The binder covered a broad surface of the abasic site processing protein from Lactobacillales, running from the region around the target's N-terminus, along an exposed strand, to a hydrophobic patch. It was a 65-residue minibinder with two helices, a short strand and long loops.

Target sequence: MCGRFMFEPKKNPEINRIYELATDNGYQPKTGEVFPSDQTALVIPGEEQVKVVAMKWGFPGFKPGQLIINARSETVKEKKMFASSFKARRCVYPTSGFFEWSQDKEKYWFNYGEAPEPLYIGGFYNVFQGTLQSILLTTAPNQSVATIHNRMPLILKKDQIKPWLNNDEFANQFLTAAMPTLSSRSV

Starting binder: QPDMSGYSPADAEVYREHVAEGRKVPLLSDDMVPPEDEIDNPAAKPEDSPEAVRRAWRRLYGRDP

A model of the two together, with the target as the first chain:
Amino acid sequence: MCGRFMFEPKKNPEINRIYELATDNGYQPKTGEVFPSDQTALVIPGEEQVKVVAMKWGFPGFKPGQLIINARSETVKEKKMFASSFKARRCVYPTSGFFEWSQDKEKYWFNYGEAPEPLYIGGFYNVFQGTLQSILLTTAPNQSVATIHNRMPLILKKDQIKPWLNNDEFANQFLTAAMPTLSSRSV
Amino acid sequence: QPDMSGYSPADAEVYREHVAEGRKVPLLSDDMVPPEDEIDNPAAKPEDSPEAVRRAWRRLYGRDP
């Protein structure tokens, strides 16, 4: 499961601009290491431009007190708990990169390598007992991830954000898109 | 120690680090949720409408998104 990422405004000008868009509108997204249950920065649809907000990461589980933190892109449209949220309320997680663990319990850092490009992850959100909550999409790993972990985040390039948010046909087709090659290192 | 039964070794590390940071909420991925069972958790029932979203937004932030 993808259960940790970085959001570091101080280390990336593009991430800092996203952070400022949230804080200028009164949102206080978690910075640095972002854990499940944190208020994370999210990109959502706006009228002419996208908006940046903050929401709790995780859907309520099937027992009280649980959080479901990932949804599989392969079945998201078939699961009752996800299908309507995915159709109506897509979002994007802006990140500096993410962590995954191997079956040998080794921790790996993933990003685009030397390019300081933000790593955008697809997701969706809903309301549960008056609380806004989000969930992160995962997909099958490509060769750059598969040697380490059996899942990877559903990753968007910057120019795919607006179609993902606003175009249902694009979003449906994107669920099976090929993922970019990532760099990794043990940490 | 938290209960790690049903976790893969990699997923257990995610949850173990989450608990080590003082966060005691059990974490699930999609594949750990029964595919055909109804969720018997009232908190997991979404308020699945544009009006409910606007109401939640106003309650939490005092404005529309």

All structures and binding effects here were computed, and none was tested experimentally. Each mutant was built on and compared with the parent sequence, meaning the best design up to that point.

The first mutant was L27Q+V53P. Binder L27 had rested against target P36 and I69, and binder V53 against target V127. Predicted affinity was far lower. No reliable bound structure emerged, but a polar amide at a greasy contact and a proline inside a helix were both plausible causes.

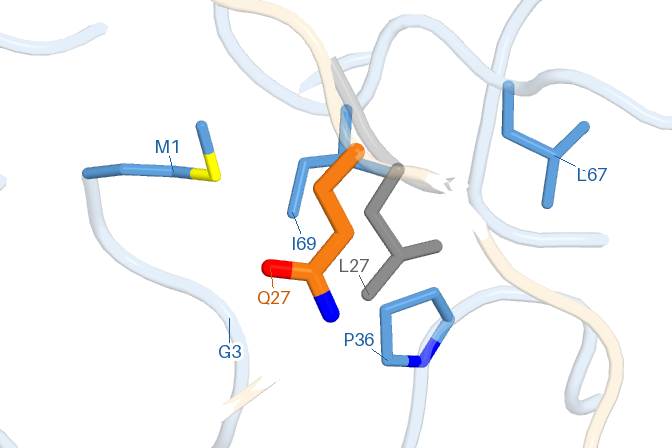
L27Q near target P36 and I69, with the old side chain gray, the new one orange and target residues blue. Only one of the repeated predictions is pictured each time, with dashes for its possible hydrogen bonds; the text follows the consensus of the predictions, so the two can differ.

E17S+L28I replaced a glutamate that contacted target R4, K107 and W101, and a strand leucine lying against target F62, Q66 and I68. The pair was predicted to boost binding and became the parent sequence. S17 gave up the salt bridges but hydrogen-bonded to R4 and still touched W101, while I28 kept leucine's contacts. Isoleucine's preference for strands may have helped, though neither replacement was tried alone.

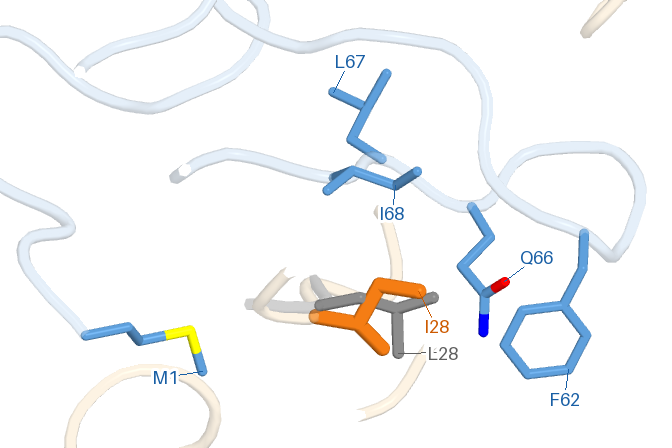
L28I beside target F62, Q66 and I68.

I28M revisited that position against target F62, Q66 and I68. This mutant was predicted to bind worse. Methionine reached the same residues, so the contacts did not explain the difference; perhaps its flexible side chain supported the strand less well.

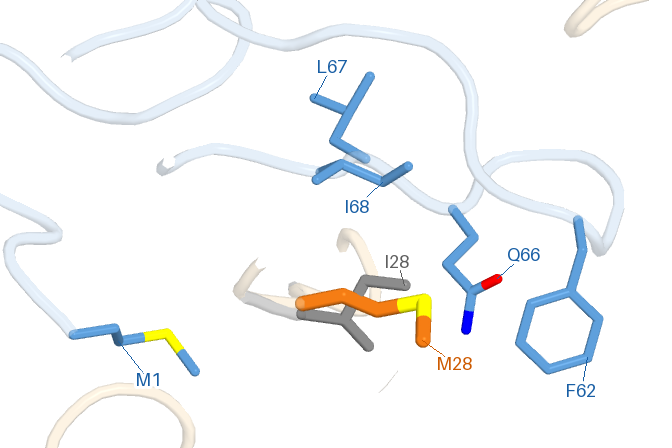
I28M beside target F62, Q66 and I68.

W57F replaced a tryptophan in the second helix that had touched the hydrophobic patch in the starting model but had no stable contact in the parent sequence. Predicted affinity was higher, and F57 was carried forward. It settled against target Y27, V53, M55 and L132, suggesting that the smaller ring fitted the patch more readily.

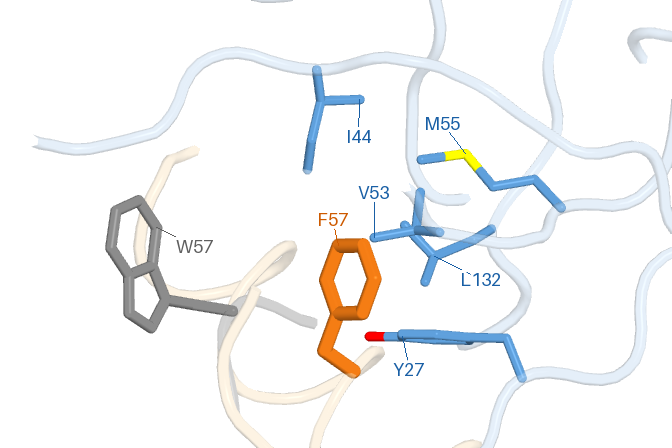
W57F among target Y27, V53, M55 and L132, with the old binder overlaid on the new pose.

In N41D+A52T, the original loop asparagine had hydrogen-bonded to the backbone of target G61 and touched F62 and P64, while binder A52 only grazed target V127. The replacements were predicted to diminish binding greatly. D41 lay against target K63 and P64 without that bond, and T52 found no lasting partner. Aspartate lacks asparagine's donor group, which may have loosened the loop.

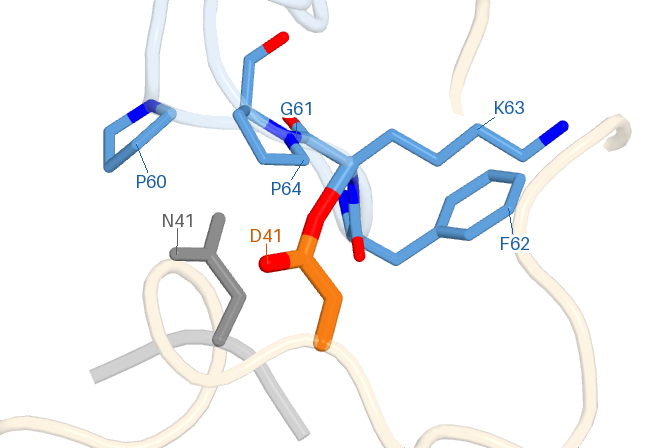
N41D beside target G61, F62, K63 and P64.

S49A+F57M+L60S changed a serine at the edge of target R89, the ring in the hydrophobic patch, and a leucine on target T131 and L132. It was predicted to bind much worse. A49 made no stable contact, M57 shifted to target I44, Y125 and L132, and S60 met target Y27. The helix probably lost much of its hydrophobic fit.

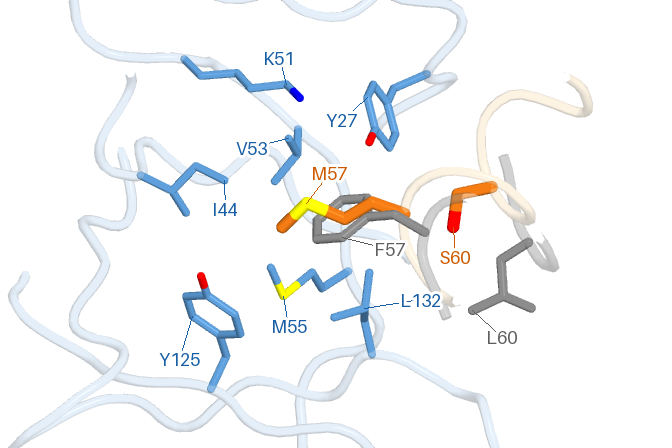
F57M+L60S near target Y27, I44, Y125 and L132.

Next came V33L+E36D+Y61F. Binder V33 had touched target I68 and M81, E36 had touched target K80, and Y61 had lain on target Y27 while hydrogen-bonding to Q39 and the A54 backbone. Predicted affinity was lower. L33 added target F82 and D36 bonded to the K80 backbone, but F61 kept only Y27. Losing the tyrosine hydroxyl may have outweighed those gains.

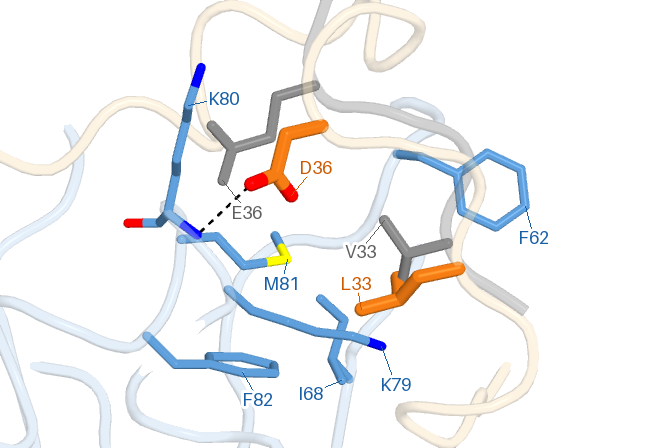
V33L+E36D near target I68, K80, M81 and F82.

E36D+A52S shortened the glutamate on target K80 and added a hydroxyl to the alanine skimming target V127. This was predicted to diminish binding. Both residues kept their neighbors and only the distant contact of binder S29 with target M1 disappeared, leaving the cause unclear.

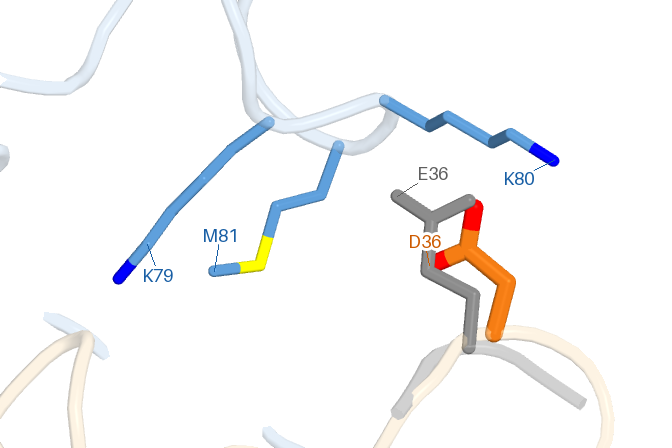
E36D beside target K79, K80 and M81.

H18I+P26T+A44E altered a histidine on target F35 and P36, a strand proline beside target Q66 and L67, and a loop alanine just reaching target P60, G61 and F128. Predicted affinity was much lower. T26 gained a backbone bond to target G65 and E44 met target P60 and Q129, but I18 lost F35. Binder I28 also lost target F62 and its bond to I69, so the damage may have been spread over helix and strand.

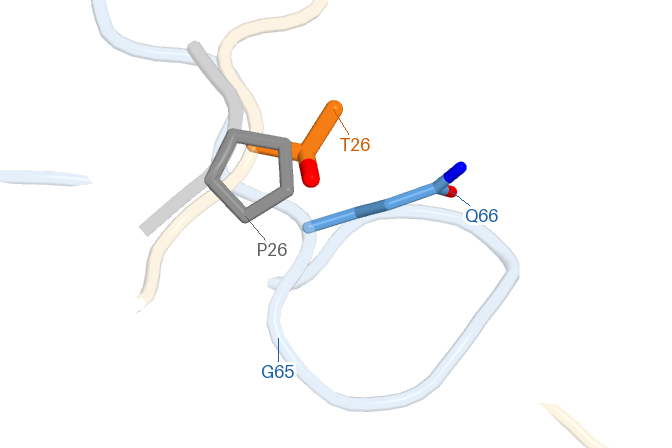
P26T beside target G65 and Q66.

In E47W+A52L+R63E, the old glutamate had bonded to the backbone at target V127 and G130, the alanine had brushed V127, and the arginine had contacted target N25 and Y27. The mutant was predicted to bind worse. W47 retained V127 but lost G130, and neither L52 nor E63 held a contact. The missing hydrogen bonds to the G130 and N25 backbones were a likely cost.

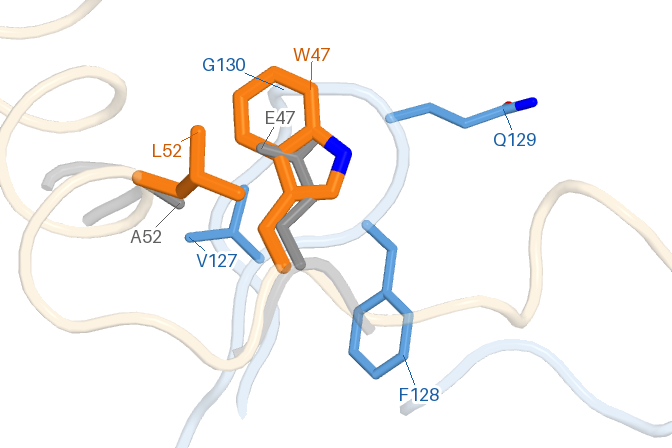
E47W+A52L near target V127 and G130.

I39N replaced a loop isoleucine resting on target F62. Predicted affinity was lower. Asparagine still reached the ring, but its polar amide was presumably a poorer partner for that nonpolar surface.

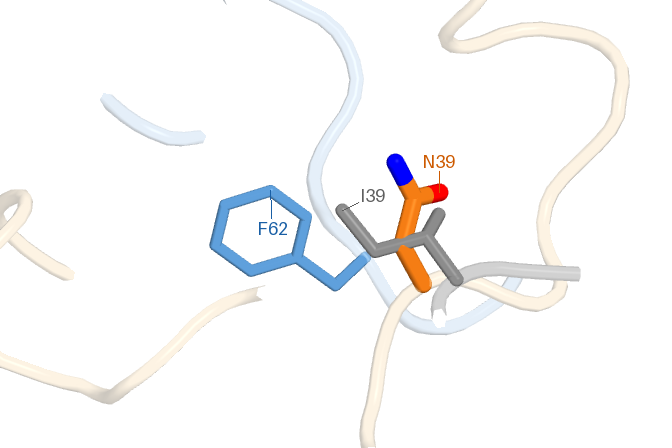
I39N beside target F62.

D48E+L60V lengthened an aspartate bonded to target S84, N126 and R89, and shortened the leucine on target T131 and L132. Together they were predicted to diminish binding. E48 kept those polar partners, whereas V60 merely grazed target G130. That pointed toward lost reach at position 60, although the two effects were not separated.

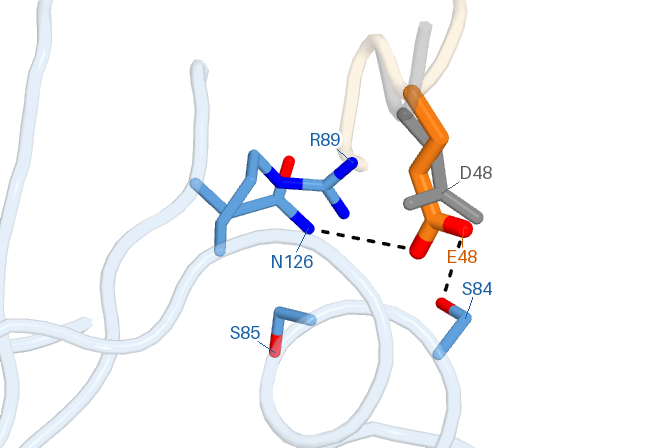
D48E among target S84, R89 and N126.

S17V+A44Y+F57H changed the serine on target R4 and W101, the alanine near target P60 and G61, and the phenylalanine in the hydrophobic patch. It was predicted to bind worse. V17 lost R4, Y44 reached target G61 and M81, and H57 made no consistent contact. Histidine was probably too polar for the patch, but binder D48 also lost its salt bridge to target R89.

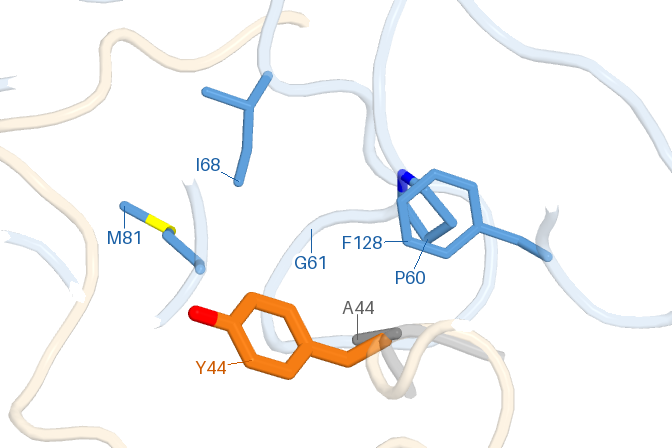
A44Y near target P60, G61 and M81.

H18Y+P26R+I39W put larger side chains where histidine had met target F35 and P36, proline had met target Q66 and L67, and isoleucine had met target F62. The combination was predicted to boost binding and became the parent sequence. Y18 kept its packing and added hydrogen bonds to target S37 and the P36 backbone. R26 gained a backbone bond to target G65, and W39 spanned target F62 and M81. Either aromatic could have contributed; the G65 bond was weaker evidence, since it had also appeared with T26.

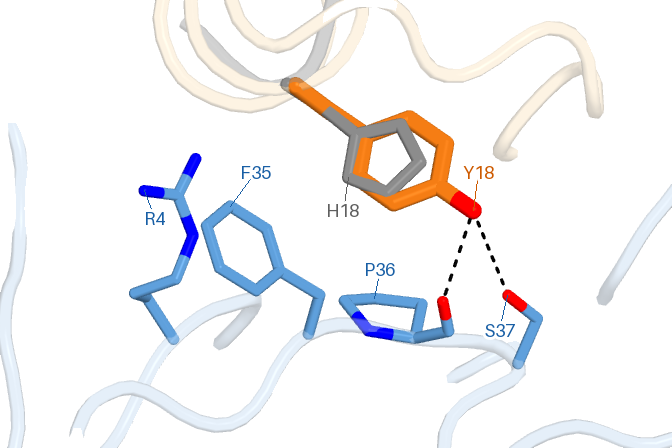
H18Y beside target F35, P36 and S37.

R23I+E47L+R63S removed three charges. Binder R23 had contacted target F35, S37 and D38, E47 target V127 and G130, and R63 target N25. Predicted affinity was far lower. I23 kept only F35, L47 kept only V127, and S63 scarcely reached target K51. Losing the D38 salt bridge along with hydrogen bonds at all three sites was the likely reason.

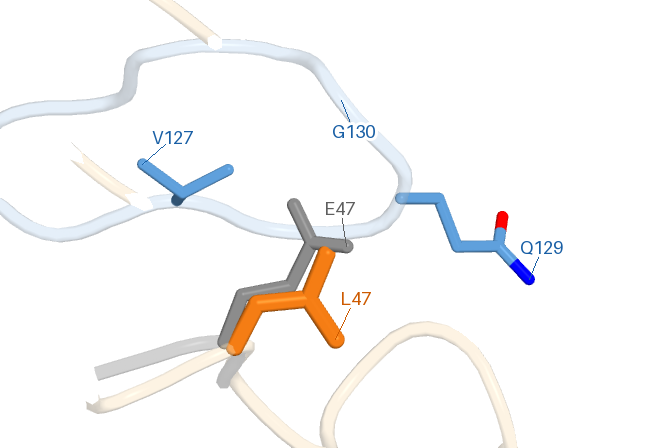
E47L beside target V127, Q129 and G130.

Y18I replaced the tyrosine engaging target F35, P36 and S37. The mutant was predicted to bind worse. Isoleucine touched only P36, as it had before, and this single replacement supported a role for tyrosine's ring, its hydroxyl or both.

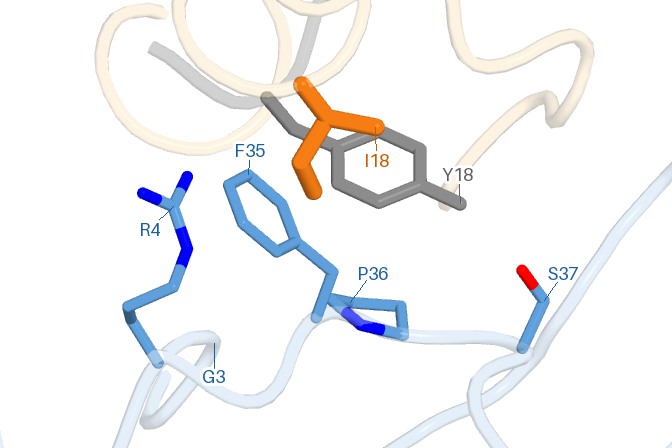
Y18I beside target F35, P36 and S37.

The best design overall carried E17S+H18Y+P26R+L28I+I39W+W57F. It was predicted to bind far better than the starting binder, with a confidently modeled interface.

Final binder: QPDMSGYSPADAEVYRSYVAEGRKVRLISDDMVPPEDEWDNPAAKPEDSPEAVRRAFRRLYGRDP

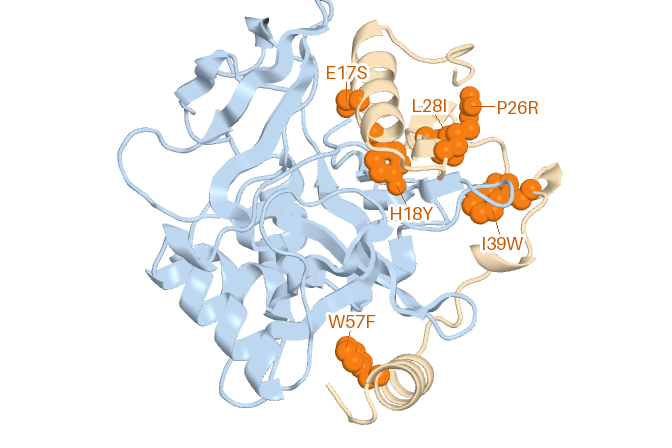
The final complex, with the target pale blue, the binder pale orange and side chains that differ from the start as orange spheres.

The predictions favored nonpolar side chains matched in shape to each site. Binder position 57 preferred phenylalanine to tryptophan in the patch around target M55 and L132, with leucine retained nearby at 60. Position 28 preferred isoleucine to methionine on the paired strand, and position 39 suited a hydrophobic residue against target F62. At 18, tyrosine offered both packing and hydrogen bonds along target F35 to S37.

Around these, the predictions favored keeping the binder's polar anchors: R23 and D48 for salt bridges to target D38 and R89, and N41, E47, Y61 and R63 for hydrogen bonds to the target backbone. That evidence came from combined replacements, so it was less certain for any one residue. The models argued against polar groups at hydrophobic contacts, proline within the second helix, and trading a hydrogen-bonding side chain for one that could only pack.